Editing an antibody against NEQ431

How does an antibody grip a site where oily side chains, charges of both signs and exposed backbone lie side by side? Covering nonpolar surface is usually rewarded, but polar groups that lose their water need new partners. That is the problem posed by UPF0215 protein NEQ431 from Nanoarchaeum equitans. All structures here are computed, so every effect on binding is a prediction rather than a measurement.

Target sequence: MKKFARFIGIDDGYFVRNVHKKTKLIGAITKHTILDGVLSREITIDGDDVSEKIIDMIKNSNHYYQIRGIILYGITFAGFNIADVELIYKNLGLPIIIVMERPPKDIFYKAIEKYKPNGIELIKKAGPIYKTKTPFGYTYYQVYGIDKDTASNIINNLAIVSKIPEPARVAHMIARGVTKGDSSKPRAGGDSNPGPAG

Starting antibody Fv: VH: QVQLQESGPGLVKPSETLSLTCTVSGGSISDYYVHWVRQAPGKGLEWLGVIYYSGSTDYNTPFTSRLTISVDTSKNQFSLKLSSVTAADTAVYYCARDEYEVTYGSGYTYEGYFDYWGQGTLVTVSS VL: EIVLTQSPDFQSVTPKEKVTITCRASQSIGSYIHWYQQKPDQSPKLLIKYASESFSGIPSRFSGSGSGTDFTLTINSLEAEDAATYYCQQSDSWPYTFGQGTKLEIK

Co-folded model of the target and the binder:
């Protein structure tokens, strides 16, 4: 199963608030850790459409029957466009793992309460945050439709160059490459995730 | 390379308004948040507030009635105004960069540390 | 607001010694603590981010540790150029706050 299992990693692209109205949503499908396909949609900055776009992108793909799980790079996309893991699971029947480099700050929850109060319930649906040790440090994650220990094993099998599993890492690189023109610019924090352009 | 440079009058009279500008060069200001931090002579660092590229702000509690931070995106400039100053407001004023990236998904969160600082500008409040 | 208390306030140290500076938060802040070095008449410079992650170009003798409320900056073999004031800063909650600083001098 591990060598031949397909996962889709999902992340959004670069955007500037008050300049851009939409940005890209990228799905990177891997067979184990080898890139096997790329899917894309557009999503609305601070909108409510990311869950429907994830469902549509996967359900209408040639890979749908082979995908065994969804790896989301965080629960927020394009600012405060927040994934509804319950809706996604009900429509696709696929387990969901949300990965992040660090647990959210108090500041994040306060910002959601102020600017996107209907998002609080969506965040609650994602359940508690767990952590797992990888060769690259601790990865923080939430699960829906899969137990935390199985998800920990999946993360560790797919985290080969960073603590972020390859499907999500590659989705992130592609999303930035197509929206900013260069995937090599480091994340905020710069050096926590350095690497050459992909 | 991104560079930040504070500018403004070095001497301000009590009860008047302190006004400073932070000019950003070598990069796009849409990629980060600018914070203002001050340091009284011989004292520690005090965070004043932050402005997002969108123009939204968060201020440290003691300053909410006196502080205005603004942005002029056409000039790549951030401004600080502190009204009704006293001798206690004498300090070196810094602008500092906090990157516009995320731990929990998209680009509304920030890293929370300051990787680039301006040189600082001393403002003395004196009669 | 979150109060950060550093210890010691001041330390006179001999080159090549191990130096430990602590920072205690008034409530849990996870790993959202950062360490800065400030030399006289200079802007602060970032050393350590997220409690233990070294910033680019920082000498390996600087390391950080801790989680929750208790954090430590360690200089394993002090060099003369390390004479400076050191600050911790938290980024978990508004307002961001700094510790009061720890001044290191060379004997």
């Amino acid at each position: 199963m591990k060598k031949f299992a397909r996962f889709i990693g999902i992340d959004d692209g670069y955007f500037v608030r008050n300049v851009h109205k939409k940005t890209k949503l990228i799905g990177a499908i891997t067979k184990h850790t080898i890139l096997d396909g790329v899917l894309s949609r557009e999503i609305t900055i601070d909108g409510d459409d990311v869950s429907e776009k994830i469902i549509d992108m996967i359900k209408n793909s040639n890979h749908y029957y082979q995908i065994r799980g969804i790896i989301l790079y965080g629960i927020t996309f394009a600012g405060f466009n927040i994934a509804d893991v319950e809706l996604i699971y009900k429509n696709l029947g696929l387990p969901i793992i949300i990965v992040m480099e660090r647990p959210p700050k108090d500041i994040f929850y306060k910002a959601i309460e102020k600017y996107k109060p209907n998002g609080i319930e969506l965040i609650k649906k994602a359940g508690p945050i767990y952590k797992t040790k990888t060769p690259f440090g601790y990865t923080y994650y939430q699960v829906y439709g899969i137990d935390k220990d199985t998800a920990s094993n999946i993360i560790n099998n797919l985290a080969i160059v960073s603590k972020i599993p390859e499907p999500a890492r590659v989705a992130h690189m592609i999303a930035r490459g197509v929206t900013k023109g260069d995937s090599s610019k480091p994340r905020a924090g710069g050096d926590s995730n350095p690497g050459p352009a992909g | 390379q991104v560079q930040l440079q504070e500018s403004g009058p070095g001497l301000v009279k009590p009860s008047e308004t302190l006004s400073l500008t932070c000019t950003v060069s070598g990069g796009s200001i849409s990629d980060y948040y600018v914070h203002w931090v001050r340091q009284a002579p011989g004292k520690g660092l005090e965070w004043l507030g932050v402005i997002y590229y969108s123009g939204s702000t968060d201020y440290n509690t003691p300053f909410t009635s006196r502080l205005t931070i603004s942005v002029d995106t056409s000039k790549n400039q951030f401004s600080l105004k502190l009204s009704s100053v006293t001798a206690a407001d004498t300090a070196v004023y810094y602008c500092a960069r906090d990157e516009y990236e995320v731990t929990y998904g998209s680009g509304y969160t920030y890293e929370g540390y300051f990787d680039y600082w301006g040189q600082g500008t001393l403002v003395t409040v004196s009669s | 607001e979150i109060v950060l208390t550093q210890s010691p306030d001041f330390q006179s140290v001999t080159p090549k010694e191990k130096v430990t500076i602590t920072c205690r938060a008034s409530q849990s802040i996870g790993s959202y603590i950062h360490w800065y070095q400030q030399k006289p008449d200079q802007s602060p410079k970032l050393l350590i981010k997220y409690a233990s992650e070294s910033f680019s170009g920082i000498p390996s003798r600087f390391s950080g540790s801790g989680s929750g409320t208790d954090f430590t900056l360690t200089i394993n073999s002090l060099e003369a150029e390390d004479a400076a004031t050191y600050y911790c800063q938290q980024s978990d909650s508004w307002p961001y706050t700094f510790g009061q600083g720890t001044k290191l001098e060379i004997k």

H: and L: mark the antibody's heavy and light chains, and unprefixed residues belong to the target. Numbering runs sequentially along each chain. Each round edits the incumbent, the best design so far.

Round 1. In CDR-L3, L:Asp92 hydrogen-bonds to the backbone of Asp106 and Ile107. What happens to binding in the L:Asp92Asn variant?

Result: It likely goes up, and this variant becomes the incumbent. The pose shifts, but the same hydrogen bonds remain. A neutral amide probably sits more comfortably than a carboxylate beside the acidic Asp106.

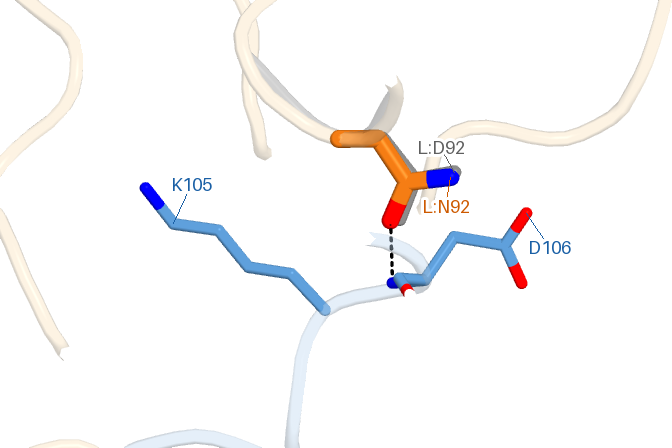
L:Asp92Asn near Lys105 and Asp106, with the old side chain gray, the new one orange and target residues blue. In every panel, a dashed line is a polar contact in that particular model; the description keeps to bonds found in a majority of the models.

Round 2. In CDR-H3, H:Thr109 has no steady contact, while H:Tyr110 rests against Ile107 and makes a backbone hydrogen bond to Lys105. Does the variant with H:Thr109Ile and H:Tyr110Phe gain or lose affinity?

Result: Neither; predicted affinity is about the same, and the incumbent stays. Isoleucine reaches Phe80, Lys105 and Phe108, while phenylalanine keeps the backbone bond but leaves Ile107. Gains and losses may cancel.

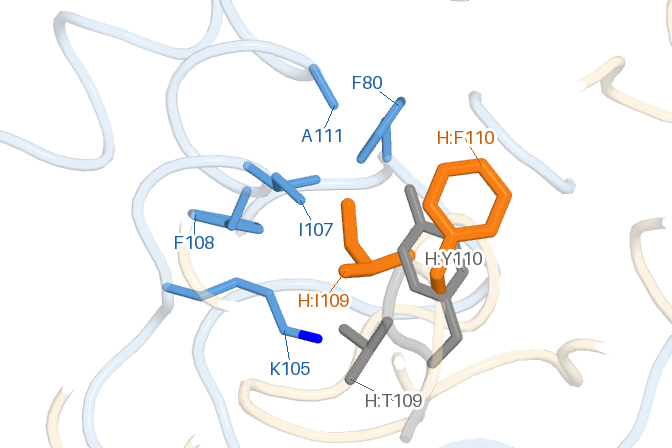
H:Thr109Ile and H:Tyr110Phe with Phe80, Lys105, Ile107 and Phe108.

Round 3. H:Glu101 in CDR-H3 has no regular partner, and L:Ser93 in CDR-L3 touches and hydrogen-bonds to Asp106. Are H:Glu101Thr and L:Ser93Tyr together favourable or unfavourable for binding?

Result: Unfavourable in the model, so both are dropped. Threonine hydrogen-bonds to Arg187, but tyrosine lies against Asp106 without serine's hydrogen bond. Losing that bond or the glutamate's charge could be responsible.

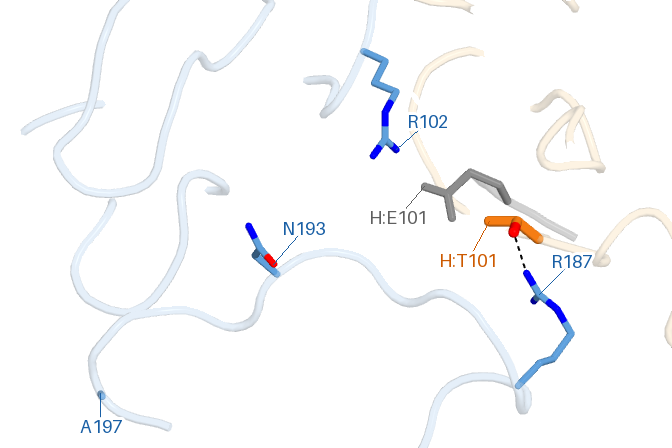
H:Glu101Thr with Arg102, Arg187, Asn193 and Ala197.

Round 4. H:Glu101 still lacks a partner, H:Tyr110 contacts Lys105 and Ile107, and L:Asn92 bonds to the backbone of Asp106 and Ile107. H:Glu101Thr, H:Tyr110Trp and L:Asn92Asp: keep or toss?

Result: Toss; predicted binding worsens greatly. Threonine only grazes Arg187, and tryptophan only grazes Lys105, losing the backbone bond and the Ile107 contact. Aspartate keeps its bonds but undoes the first round's edit, which probably explains part of the drop.

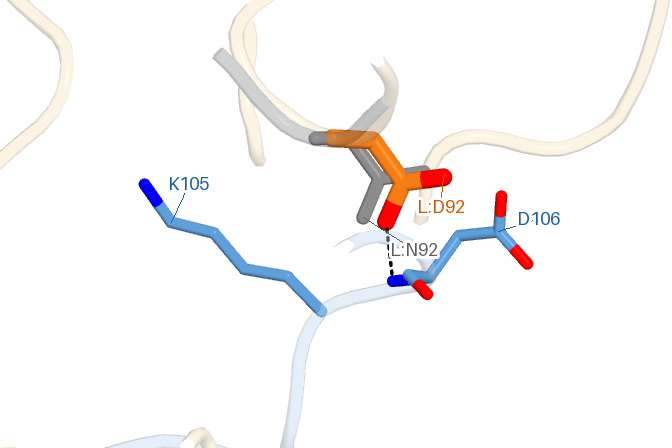
L:Asn92Asp beside Lys105 and Asp106.

Round 5. In CDR-H3, H:Tyr100 makes no lasting contact, H:Val102 leans on Arg187 and H:Thr103 brushes Arg102. Which way does affinity move with H:Tyr100Thr, H:Val102Lys and H:Thr103Glu?

Result: Slightly upward in the prediction, and all three enter the incumbent. Lysine forms a salt bridge with Asp11, glutamate meets Phe108 and makes a backbone hydrogen bond to Thr76, and threonine finds no partner. The new polar pairings may help, though no edit can be credited alone.

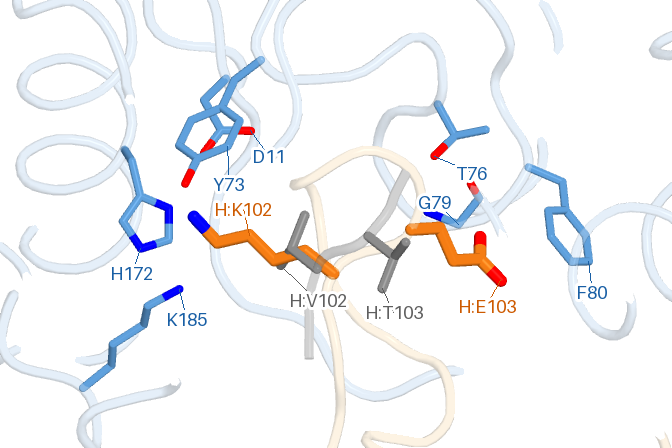
H:Thr103Glu and H:Val102Lys near Asp11, Tyr73 and Thr76, with the old binder laid onto the new pose.

Round 6. H:Glu101 now forms salt bridges with Arg102 and Lys105, H:Thr109 is unengaged, and H:Tyr110 keeps its backbone bond to Lys105. What happens to binding with H:Glu101Val, H:Thr109Ile and H:Tyr110Trp?

Result: It likely goes down sharply, and the incumbent stands. In a different pose, valine and isoleucine contact the target's C-terminal stretch between Pro186 and Ala197. Tryptophan retains the Lys105 bond and touches Ile107, Phe108, Ala111 and Pro194. The added packing apparently cannot make up for the lost salt bridges and altered pose.

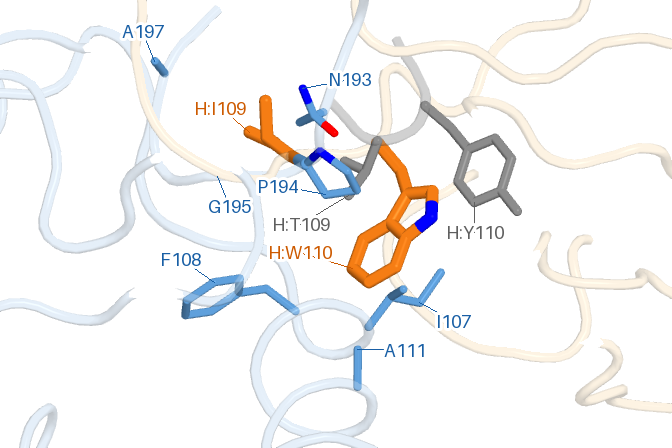
H:Tyr110Trp and H:Thr109Ile with Ile107, Phe108, Asn193 and Pro194.

Round 7. H:Ser56 in CDR-H2 has no stable contact. Does the H:Ser56Asp variant gain or lose affinity?

Result: Neither; computed affinity hardly changes, and the edit is set aside. Aspartate only skims Tyr115, probably too lightly to matter.

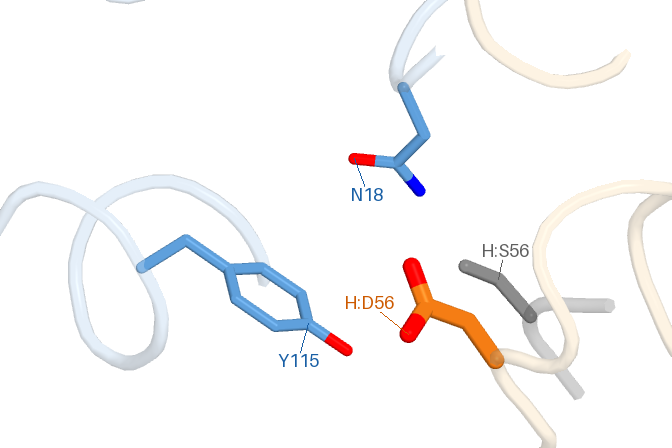
H:Ser56Asp with Asn18 and Tyr115.

Round 8. In CDR-H3, H:Thr100 has no partner, H:Tyr108 brushes Arg17 and Gly79, and H:Tyr110 bonds to Lys105. Is the combination of H:Thr100Glu, H:Tyr108Trp and H:Tyr110Phe favourable or unfavourable?

Result: Neither; it looks neutral in the model and is not adopted. Tryptophan settles against Arg17, Phe80 and Tyr115, phenylalanine preserves the backbone bond, and glutamate stays unpaired. Losses elsewhere, including H:Ser54 against Asn18, may offset the larger ring's contacts.

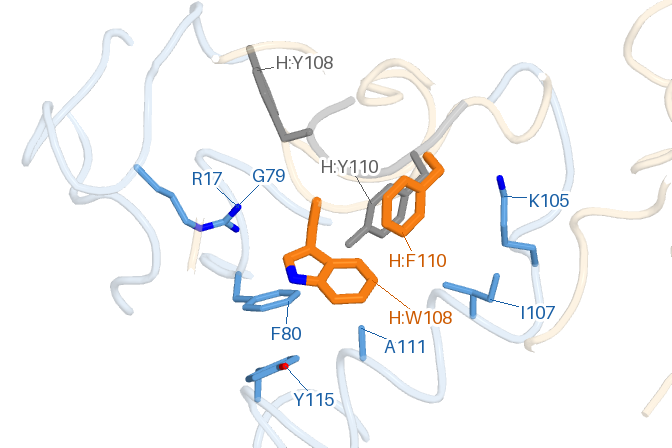
H:Tyr108Trp and H:Tyr110Phe with Arg17, Phe80, Lys105 and Tyr115.

Round 9. H:Ser56 and H:Thr109 lack steady contacts, and H:Tyr108 only grazes Arg17 and Gly79. H:Ser56Asp, H:Tyr108Trp and H:Thr109Ile: keep or toss?

Result: Either, as predicted binding is about the same; the incumbent remains. Tryptophan meets Phe80, Ile107, Phe108 and Ala111, isoleucine meets Phe108, and aspartate skims Tyr115. However, H:Glu101 loses its bridge to Arg102 and approaches the target's own Glu101, which may cancel the benefit.

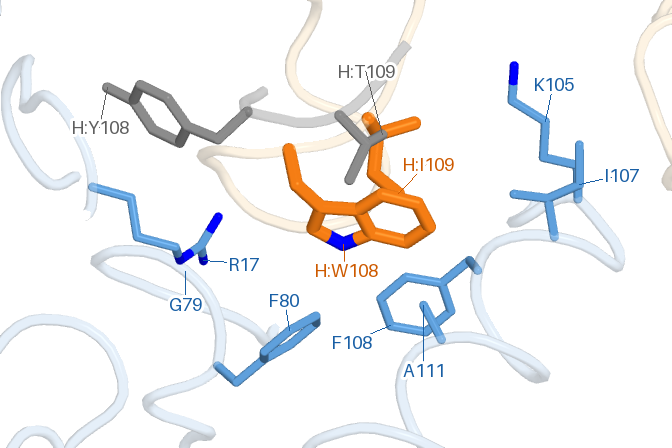
H:Tyr108Trp and H:Thr109Ile with Phe80, Ile107, Phe108 and Ala111.

Round 10. In CDR-H2, H:Val50 and H:Ser56 are unengaged, while H:Ser54 touches and hydrogen-bonds to Asn18. H:Tyr108 still brushes Arg17 and Gly79, and H:Tyr110 bonds to Lys105. Which way does affinity move with H:Val50Tyr, H:Ser54Thr, H:Ser56Asp, H:Tyr108Trp and H:Tyr110Phe?

Result: Slightly upward, as modelled, and all five are carried forward. Aspartate hydrogen-bonds to Tyr115, tryptophan lies against Arg17 and Phe80, and phenylalanine adds Ile107 to its Lys105 contact. Threonine barely reaches Asn18, and H:Tyr50 has no steady partner. The edits at H:56, H:108 and H:110 all appear in neutral rounds, so the gain may depend on the combination or on indirect effects of the other two.

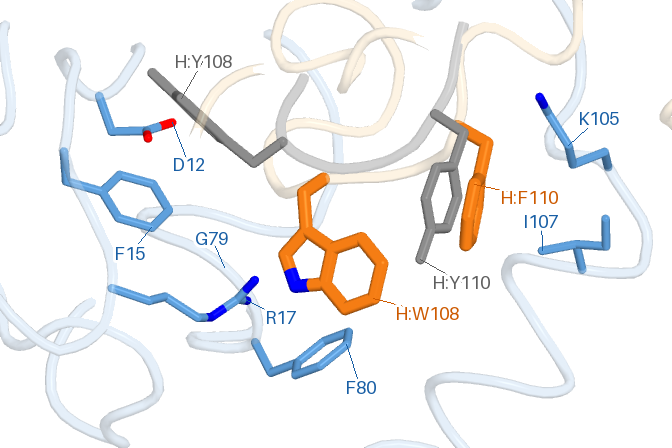
H:Tyr108Trp and H:Tyr110Phe with Arg17, Phe80, Lys105 and Ile107.

Round 11. H:Ser30 in CDR-H1 rests on Val16, and H:Thr109 now touches Phe108. What happens to binding with H:Ser30Thr and H:Thr109Ile?

Result: It likely stays put, and the incumbent is unchanged. Both contacts persist, and H:Thr30 adds a hydrogen bond to Tyr14. The loss of backbone bonds from H:Ser106 and H:Gly107 to Thr76 may balance that gain.

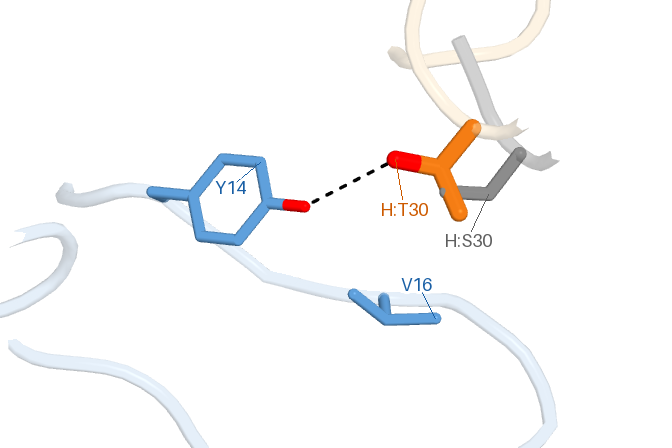
H:Ser30Thr with Tyr14 and Val16.

Round 12. H:Ser30 again starts against Val16. Does the variant with H:Ser30Thr alone gain or lose affinity?

Result: Neither; expected affinity is about level, so serine stays. Threonine touches Val16 without bonding to Tyr14, suggesting that its extra methyl group adds little.

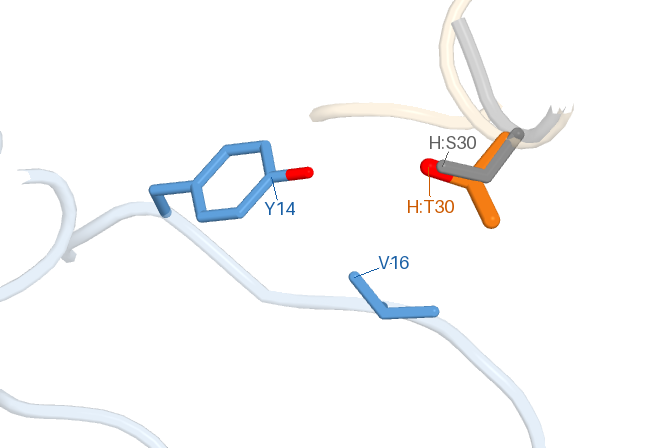
H:Ser30Thr beside Tyr14 and Val16.

Round 13. H:Asp56 hydrogen-bonds to Tyr115. Is H:Asp56Met favourable or unfavourable for binding?

Result: Neither; it is predicted to be neutral, and aspartate is retained. Methionine gives up the bond and scarcely reaches Tyr115, so that bond probably contributes little.

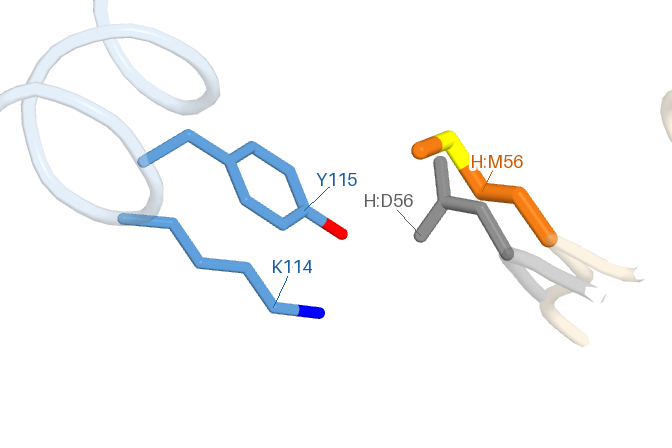
H:Asp56Met with Lys114 and Tyr115.

Round 14. Neither H:Asp58 in CDR-H2 nor H:Thr100 has a lasting contact, while H:Thr109 sits against Phe108. H:Asp58Glu, H:Thr100Glu and H:Thr109Ile: keep or toss?

Result: Either; modelled binding is essentially unaffected, and the incumbent holds. H:Glu58 forms a salt bridge with Lys114, H:Glu100 stays unpaired, and isoleucine keeps the Phe108 contact. Lost backbone bonds to Thr76 and lost packing between H:Trp108 and Arg17 may offset the new bridge.

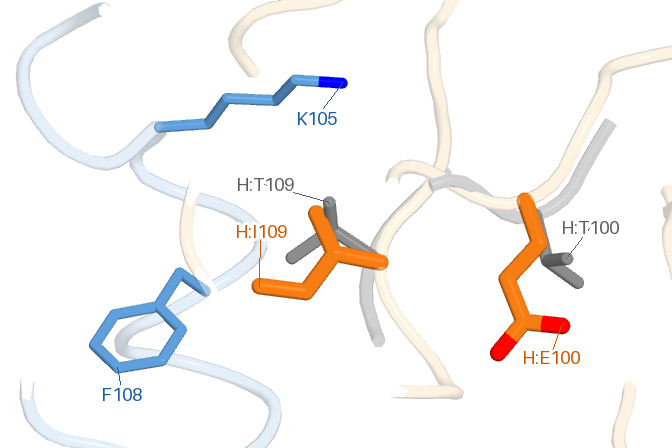
H:Thr109Ile and H:Thr100Glu with Lys105 and Phe108.

The best design overall comes from round 10 and also carries the edits of rounds 1 and 5. It is predicted to bind far better than the starting antibody, with a confidently modelled interface.

Final sequence: VH: QVQLQESGPGLVKPSETLSLTCTVSGGSISDYYVHWVRQAPGKGLEWLGYIYYTGDTDYNTPFTSRLTISVDTSKNQFSLKLSSVTAADTAVYYCARDETEKEYGSGWTFEGYFDYWGQGTLVTVSS VL: EIVLTQSPDFQSVTPKEKVTITCRASQSIGSYIHWYQQKPDQSPKLLIKYASESFSGIPSRFSGSGSGTDFTLTINSLEAEDAATYYCQQSNSWPYTFGQGTKLEIK

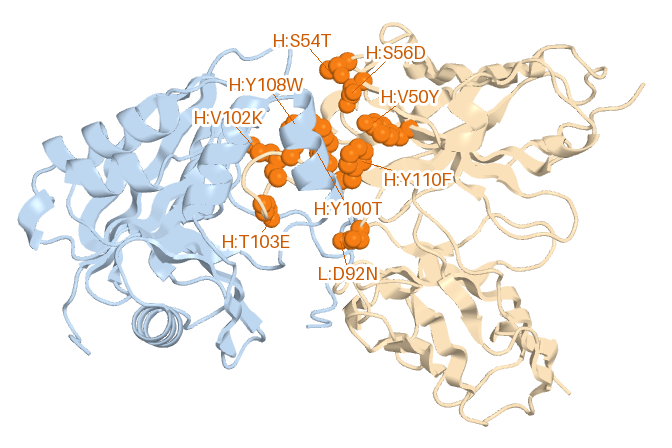
The final complex, with the target pale blue, the binder pale orange and side chains that differ from the start as orange spheres.

What does this target want from a binder? The predictions favour a close hold on the stretch from Arg102 to Phe108. L:Asn92 pairs with the backbone of Asp106 and Ile107, and choosing this amide over an acid is the only gain traced to a single edit. The acids H:Glu101 and L:Glu53 pair with Arg102, which L:Tyr32 and L:Tyr50 also touch, while the aromatic H:Phe110, L:Trp94 and L:Tyr96 gather around Ile107.

CDR-H3 extends the modelled grip with backbone bonds to Thr76 and more rings: H:Tyr104 against Met100 and Pro104, and H:Trp108 against Arg17 and Phe80. H:Thr100, H:Lys102 and H:Glu103 are slightly favoured as a group, although none keeps a steady contact in the final model.

The predictions argue against replacing H:Glu101 with threonine or valine and against tryptophan at H:110, though these edits occur only in combinations. They show no clear reward for threonine at H:30, methionine at H:56 or isoleucine at H:109. Matching charges and preserving backbone bonds appear to count for more here than adding nonpolar bulk.